The target is a multi-ubiquitin domain-containing protein from Actinomycetes, or possibly one domain of it, and the binder is an antibody Fv.

Target sequence: MEAELARRPSGIPVTVNGQRVDLPDREVTGLEIKKAAVQQGVAIEVGFQLSVREGQRYRVIGDGDPIRVHPKQEFIAVAPDDNS

Starting design: VH: QVQLVESGGGVVRPGRSLRLSCAASGFTFRSYDMNWVRQAPGKGLEWVAYISYDGYSKYYRDSVKGRFTISRDDSKNTLYLQMNSLRTEDTAVYYCARDHIVKIDKYVSTAGMDVWGLGTTVTVSS VL: DIVMTQSPLSLSVTPGEPASISCRSSQSLLLFGIVYILDWYLQKPGHSPQLLIYLASNRFSGVPDRFSGSGSGTEYTLKISRVEAEDVGVYYCMQSVGDPPTFGQGTKLEIK

Here is the predicted structure of the unmutated complex.
């Protein structure tokens, strides 16, 4: 039961903060990535800033921004700077 | 010693194609993300396209999507820009540029473009 | 797109005097909560651009220490403590945290 509920259809395996996250679609938004990461046990909040590694460059992805994902893609989600 | 040299520019009519090349020397080309940046006559700099070191990530400014294709051949240390369906607004000097590899905290990243070629001129006119 | 706005667009400076160029972005350029992905370039007359400053405040190798960068969030400044004749050209700020990467309009620096 619990193993069946934890088992997910094979999705697109990416990482968020170095932890594996399986995404359900190849086309998702930044918010959907963060929600999937939270649901899969990554210690982040949906208000964190999300960025994607593309080659060696990091690009920030807004909550509503669409992104086409691929296997082994790396994402970083960190708390936004709260200094005023 | 580190050098980028563009070639393949020319004068063409709208709707035609050109292929730009950027020959790299003096560094390990396959380790670097690469860019094309252009500058229209008397205008500022405009980013055009990017390719990751492994060739899997490619991005384009919206105005060239579907018309331009960035590629690389690491065995020849060469970056390419295939430009199809050229328009008068594509007239510019085209530079290739290498991303500057930096470390940000624990992450290897990039910041800025530290090596630029001399540029090659593309003129699209009737 | 992140809009980069430079001020002034043109600057005429007596040799040996300081110069200051500002760059404002339409959004924060913060990455990882700790750095700002804002670069400065100089394009000398007849030359390709050259990197001066990266990560808002880091001087690129070989750039004289009379050049300094500062700023955070949406406001950034390039300063030249003592302008020399070789500093003539057009200065550009650039962000590469968003898609697409974008440049400011450029600031032309001339010697009086």
């Amino acid at each position: 039961m619990e193993a069946e509920l934890a088992r997910r259809p094979s999705g697109i395996p990416v990482t968020v903060n170095g932890q594996r996250v399986d995404l359900p679609d190849r086309e998702v938004t930044g918010l959907e990535i963060k929600k999937a990461a939270v649901q899969q046990g990554v210690a982040i909040e949906v208000g964190f800033q999300l960025s994607v590694r593309e080659g060696q460059r990091y690009r920030v992805i807004g909550d509503g921004d669409p992104i086409r994902v691929h296997p082994k893609q790396e994402f970083i989600a960190v708390a936004p700077d709260d200094n005023s | 010693q580190v050098q980028l040299v563009e070639s393949g520019g020319g004068v063409v009519r709208p709707g035609r194609s050109l292929r730009l090349s950027c020959a790299a020397s003096g560094f390990t080309f396959r380790s670097y993300d690469m860019n094309w940046v252009r500058q229209a006559p008397g205008k500022g700099l405009e980013w055009v396209a990017y390719i990751s070191y492994d060739g899997y990530s490619k991005y384009y400014r919206d105005s060239v999507k579907g018309r331009f294709t960035i590629s690389r051949d690491d065995s020849k240390n060469t970056l390419y820009l295939q430009m199809n369906s050229l328009r008068t607004e594509d007239t510019a000097v085209y530079y290739c540029a290498r991303d500057h590899i930096v470390k940000i905290d624990k992450y290897v990243s990039t910041a800025g473009m530290d090596v630029w070629g001399l540029g090659t001129t593309v003129t699209v006119s009737s | 797109d992140i809009v980069m706005t430079q001020s002034p667009l043109s600057l005429s400076v007596t040799p040996g005097e300081p110069a200051s160029i500002s760059c404002r972005s339409s959004q924060s350029l913060l990455l990882f909560g700790i750095v700002y992905i804002l670069d400065w370039y100089l394009q000398k007359p007849g030359h390709s651009p050259q990197l001066l400053i990266y990560l808002a405040s880091n001087r690129f190798s070989g750039v004289p220490d009379r050049f300094s960068g500062s700023g955070s969030g949406t406001e950034y400044t390039l300063k030249i403590s003592r302008v020399e004749a070789e500093d003539v050209g057009v200065y550009y700020c650039m962000q590469s945290v968003g898609d697409p990467p974008t440049f400011g309009q450029g600031t032309k620096l001339e010697i009086k």

The site spans strands and loops, centering on target Arg53 to Val60, where charged Glu54, Arg57 and Arg59 lie alongside Gln56 and Tyr58. Binder residues carry H: for the heavy chain or L: for the light, and unprefixed residues belong to the target. Numbering is sequential along each chain. All structures and outcomes here are computed predictions, with no laboratory measurement behind them. Each trial is compared with the working design, the best so far.

## Trial 1

H:Ser52Asn with L:Ser96Asp is predicted to weaken binding. Both serines only graze the target, whereas H:Asn52 rests against Gly55 and L:Asp96 forms a salt bridge with Arg57. However, hydrogen bonds rearrange, and those from H:Ser31 to Gln56 and H:Asp33 to Arg57 disappear. Disturbing CDR-H1 may outweigh the gains, and the starting design stays.

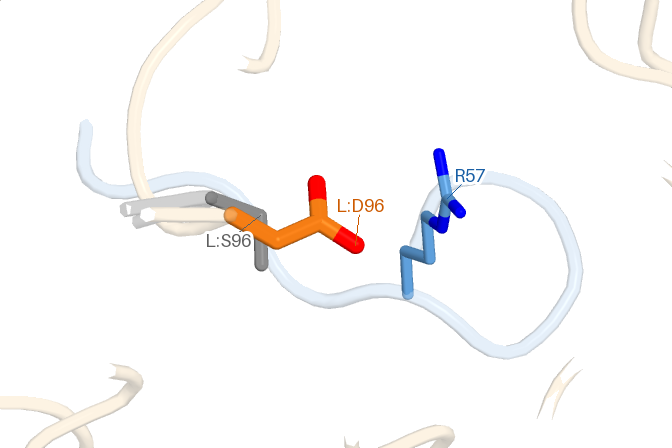
L:Ser96Asp beside Arg57, with the old side chain gray, the new one orange and target residues blue. These views use one predicted model apiece and draw its polar contacts as dashes; the description keeps to bonds found in a majority of the models.

## Trial 2

L:Phe60Ala leaves predicted binding about the same and is not kept. Neither side chain at this CDR-L2 position makes lasting contact with the target.

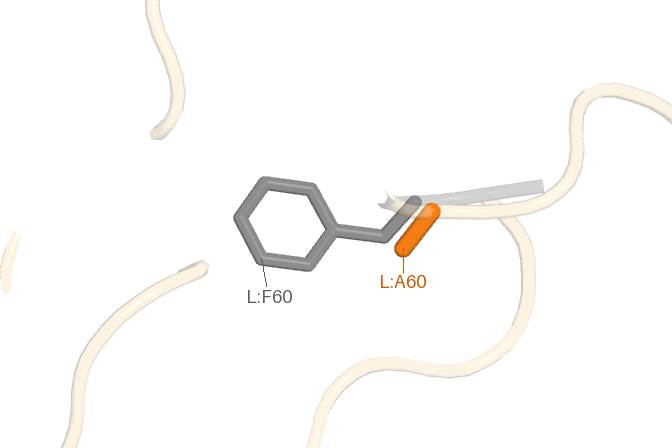
L:Phe60Ala, with no target residue close enough to draw.

## Trial 3

H:Tyr50Phe with L:Gly33Met is predicted to be tolerated, without benefit. H:Phe50 still lies against Glu54 and Arg57 but lacks the hydroxyl that bonds to the Glu54 backbone. The methionine adds packing against Gln49, Val78 and Pro80, while L:Leu30 loses Asp81. Gains and losses may cancel, and neither edit is kept.

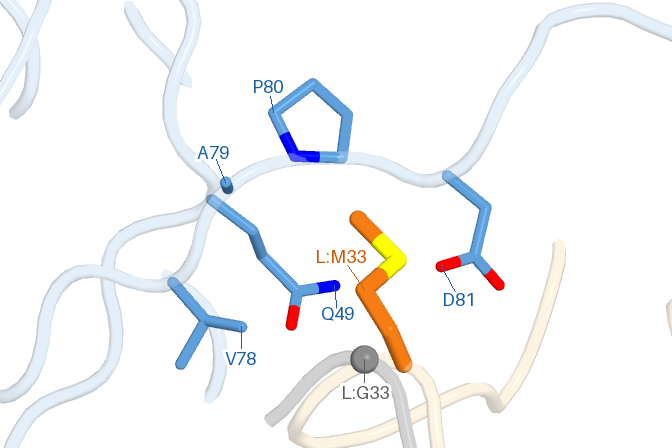
L:Gly33Met with Gln49, Val78, Pro80 and Asp81.

## Trial 4

L:Gly98Gln is favored by the calculation and enters the working design. This CDR-L3 position merely trades a glancing contact with Arg59 for one with Val60. Its neighbor L:Asp99, however, gains salt bridges to Arg57 and Arg59, suggesting that replacing flexible glycine helps position the loop.

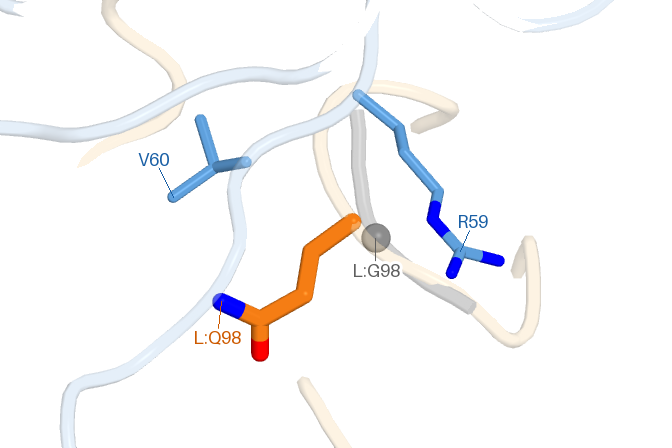
L:Gly98Gln near Arg59 and Val60.

## Trial 5

With H:Asp99Gly, L:Ile34Val and L:Gln98Gly, predicted binding is much weaker, and all are dropped. As glycine returns to CDR-L3, L:Asp99 loses its salt bridges. The other edited positions have no persistent target contact, although H:Asp99Gly might loosen CDR-H3. The reversal alone may not explain so large a loss.

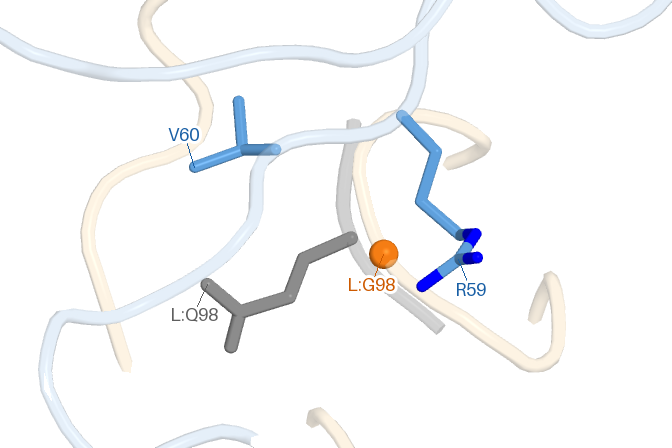
L:Gln98Gly near Arg59 and Val60.

## Trial 6

H:Tyr107Trp makes little difference in silico, so tyrosine stays. Either ring in CDR-H3 lies against Tyr58 and Ile76, and the larger one finds no new partner.

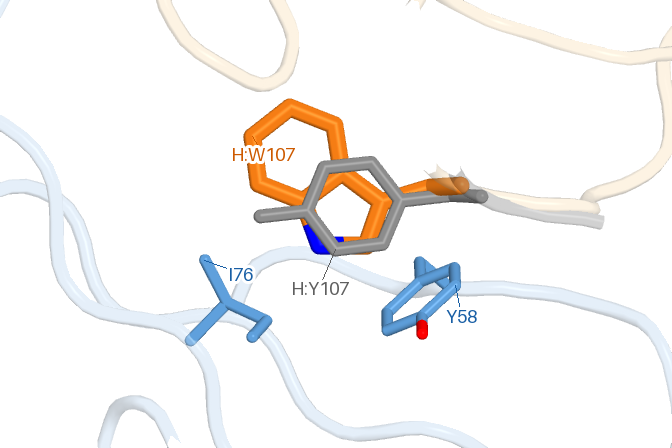
H:Tyr107Trp beside Tyr58 and Ile76.

## Trial 7

H:Tyr59Phe and H:Tyr107Phe together are predicted to be neutral and are not adopted. H:Phe59 gives up a hydrogen bond to Glu54 but packs against Glu54 and Arg57, while H:Phe107 retains Tyr58 and Ile76. The rings appear to matter more than their hydroxyls.

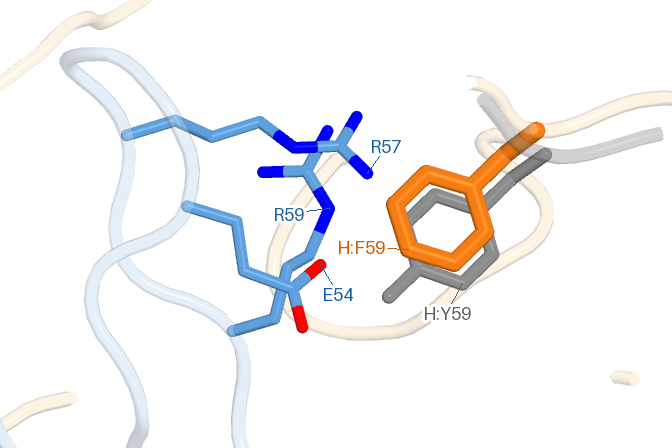
H:Tyr59Phe with Glu54, Arg57 and Arg59.

## Trial 8

H:Ser57Tyr with H:Val108Asp outperforms the working design in silico, and both edits carry forward. Where serine only brushes Glu54, tyrosine packs against Glu54 and His70, and neighboring H:Tyr56 also reaches His70. H:Asp108 keeps valine's main-chain hydrogen bond to Arg53. The broader CDR-H2 surface is a plausible cause, though neither edit is tested alone.

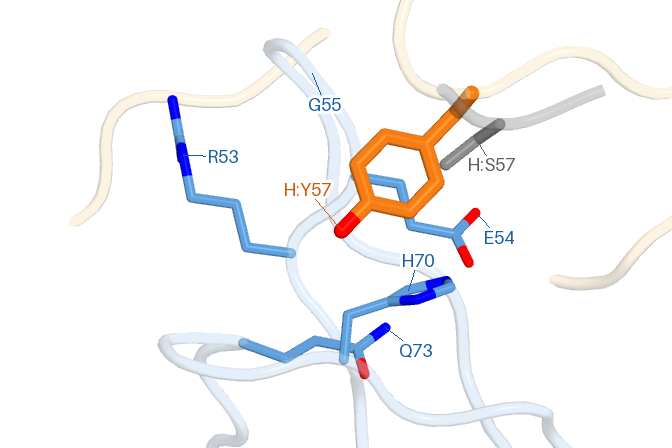
H:Ser57Tyr with Arg53, Glu54, His70 and Gln73.

## Trial 9

H:Tyr50Trp, H:Asp108Asn and L:Pro101Gln are jointly predicted to strengthen binding, and all join the working design. Tryptophan gives up the bond to the Glu54 backbone but spreads its ring over Glu54 and Arg57. H:Asn108 retains the Arg53 bond, and L:Gln101 comes just within reach of Arg57. Elsewhere, H:Tyr59 gains packing against Arg59, and H:Ser109 exchanges packing with Tyr58 for a hydrogen bond to its backbone. The credit belongs to the set.

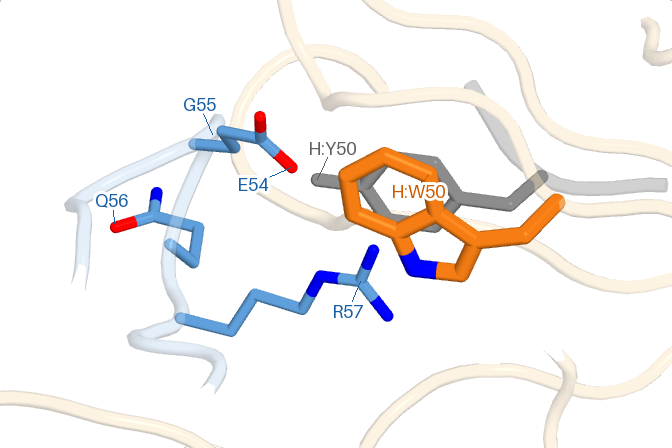
H:Tyr50Trp beside Glu54, Gly55, Gln56 and Arg57.

## Trial 10

H:Tyr57Gln with H:Ser109Tyr is strongly disfavored by the calculation and is discarded. Glutamine keeps Glu54 and bonds to the Gly55 backbone but abandons His70. H:Tyr109 loses serine's bond to Tyr58 without finding another partner. Its bulk may displace CDR-H3, since H:Asn108 loses Arg53 and H:Thr110 no longer packs against Gln56 and Arg57.

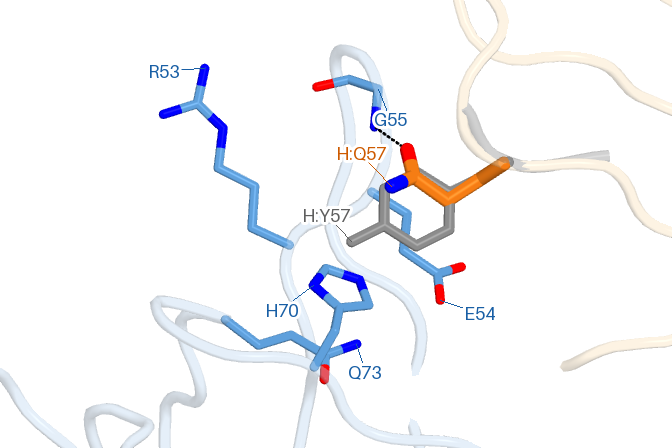
H:Tyr57Gln with Glu54, Gly55 and His70.

## Trial 11

Predicted binding is weaker with H:Thr110Ser, so threonine stays. Serine makes a backbone-to-backbone hydrogen bond with Gln56 but loses the packing against Gln56 and Arg57, and L:Gln98 slips from Val60. Threonine's extra methyl group probably helps fill this part of the interface.

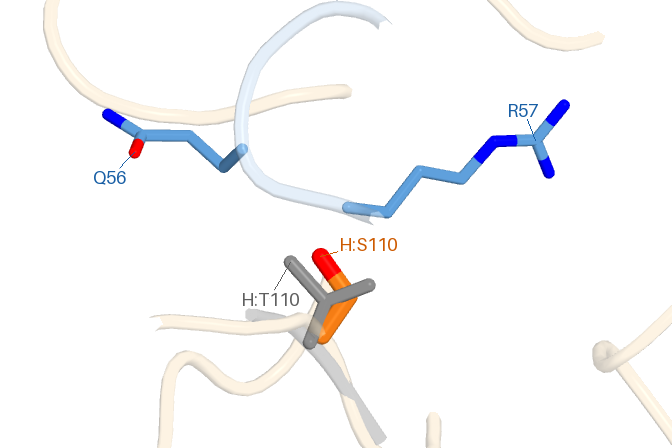
H:Thr110Ser beside Gln56 and Arg57.

## Trial 12

H:Asp33Ser with H:Trp50Asp is predicted to be severely damaging, and neither is kept. H:Asp33 fits against Gly55 and Gln56 and bonds to the Gln56 backbone, whereas serine hardly reaches Gln56. H:Asp50 and H:Asp99 form salt bridges with Arg57, but tryptophan's packing disappears, as do the CDR-H3 bonds to Arg53 and Tyr58. Charge pairing apparently cannot replace this close fit.

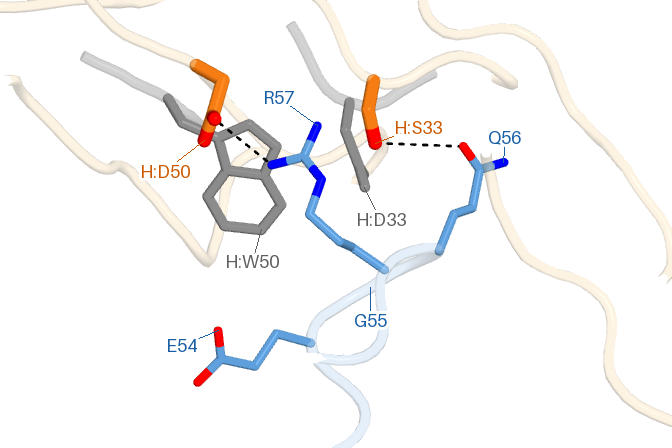
H:Asp33Ser and H:Trp50Asp with Glu54, Gly55, Gln56 and Arg57.

## Trial 13

The combination of H:Tyr107His, L:Leu30Val and L:Leu31Arg underperforms in silico by a wide margin and is dropped. Histidine preserves the packing against Tyr58 and Ile76 and adds a hydrogen bond to Tyr58. However, L:Val30 loses leucine's main-chain bond to Gln49 and its fit against Asp81, while L:Arg31 leaves Tyr58 for Val60. Disruption of CDR-L1 may be responsible, though heavy-chain contacts with Arg53, Arg59 and His70 also suffer.

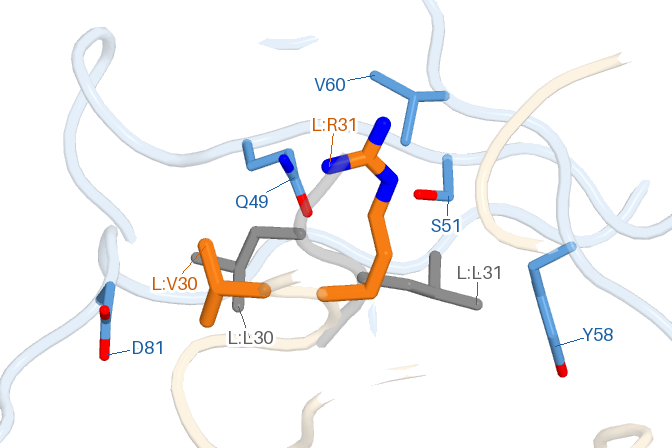
L:Leu31Arg and L:Leu30Val with Gln49, Tyr58, Val60 and Asp81.

## Trial 14

The calculation disfavors H:Trp50Arg with H:Asn108Asp, leaving the working design unchanged. H:Arg50 loses the Glu54 packing and puts a positive charge beside Arg57. H:Asp108 preserves the Arg53 bond and appeared in an earlier working design, so the arginine is the likelier cause. L:Asp99 regains salt bridges but also approaches negatively charged Glu54.

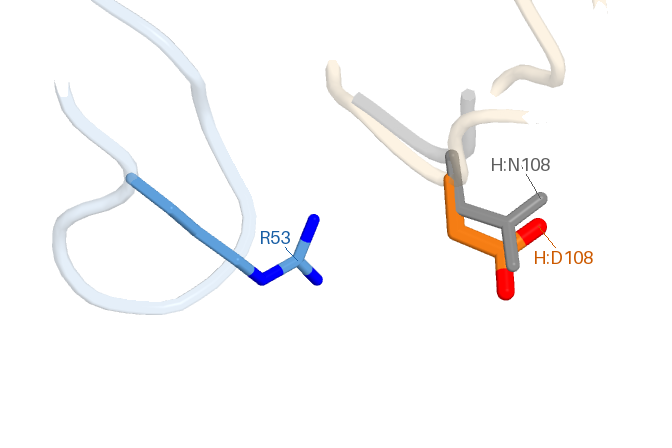
H:Asn108Asp beside Arg53.

## Trial 15

L:Phe60Ala, now made in the current working design, is again predicted to be tolerated without gain. The position still has no steady partner on the target, and phenylalanine stays.

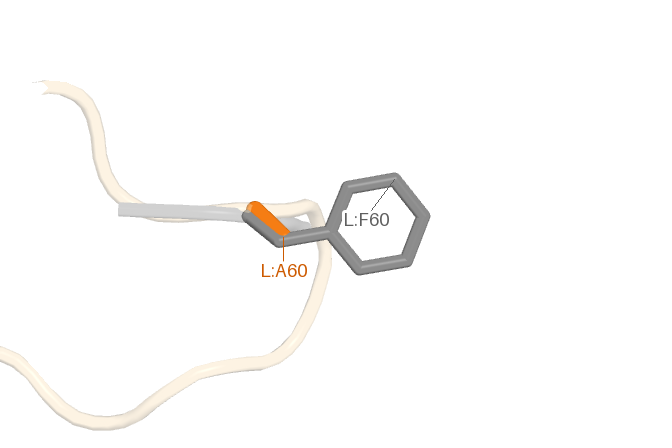
L:Phe60Ala, with no target residue within drawing range.

## What the predictions favor

The best design comes from trial 9, and its predicted binding is much stronger than at the start, with a confidently modelled interface. It carries H:Tyr50Trp, H:Ser57Tyr, H:Val108Asn, L:Gly98Gln and L:Pro101Gln.

Final design: VH: QVQLVESGGGVVRPGRSLRLSCAASGFTFRSYDMNWVRQAPGKGLEWVAWISYDGYYKYYRDSVKGRFTISRDDSKNTLYLQMNSLRTEDTAVYYCARDHIVKIDKYNSTAGMDVWGLGTTVTVSS VL: DIVMTQSPLSLSVTPGEPASISCRSSQSLLLFGIVYILDWYLQKPGHSPQLLIYLASNRFSGVPDRFSGSGSGTEYTLKISRVEAEDVGVYYCMQSVQDPQTFGQGTKLEIK

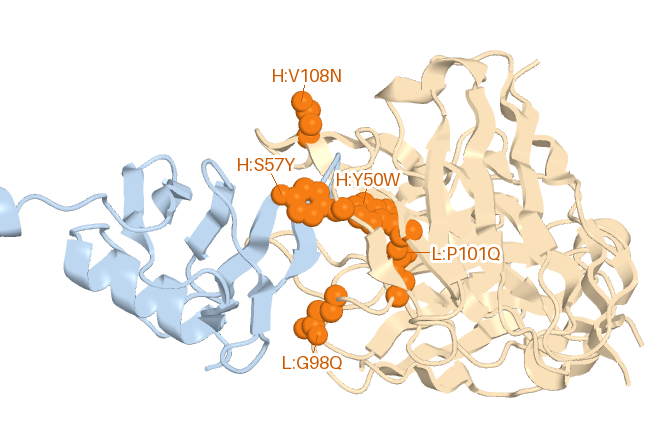
The final complex, with the target pale blue, the binder pale orange and side chains that differ from the start as orange spheres.

The predictions favor aromatic rings against this target's polar surface: H:Trp50 over Glu54 and Arg57, H:Tyr57 reaching His70, and H:Tyr59 beside Glu54 and Arg59. H:Tyr107 covers Tyr58 and Ile76, where phenylalanine or tryptophan also serves. Around Gln56, the favored design retains H:Asp33 and the branched H:Thr110, next to a small H:Ser109. H:Asn108 bonds through its backbone, so its side-chain preference is less clear.

In the light chain, the predictions support keeping hydrophobic L:Leu30, L:Leu31 and L:Phe32, and prefer L:Gln98 to glycine. They discourage trimming H:Thr110 to serine. On the less certain evidence of combined edits, they also discourage a charge in place of H:Trp50, bulk in place of H:Ser109, and salt bridges gained at the expense of existing packing and hydrogen bonds.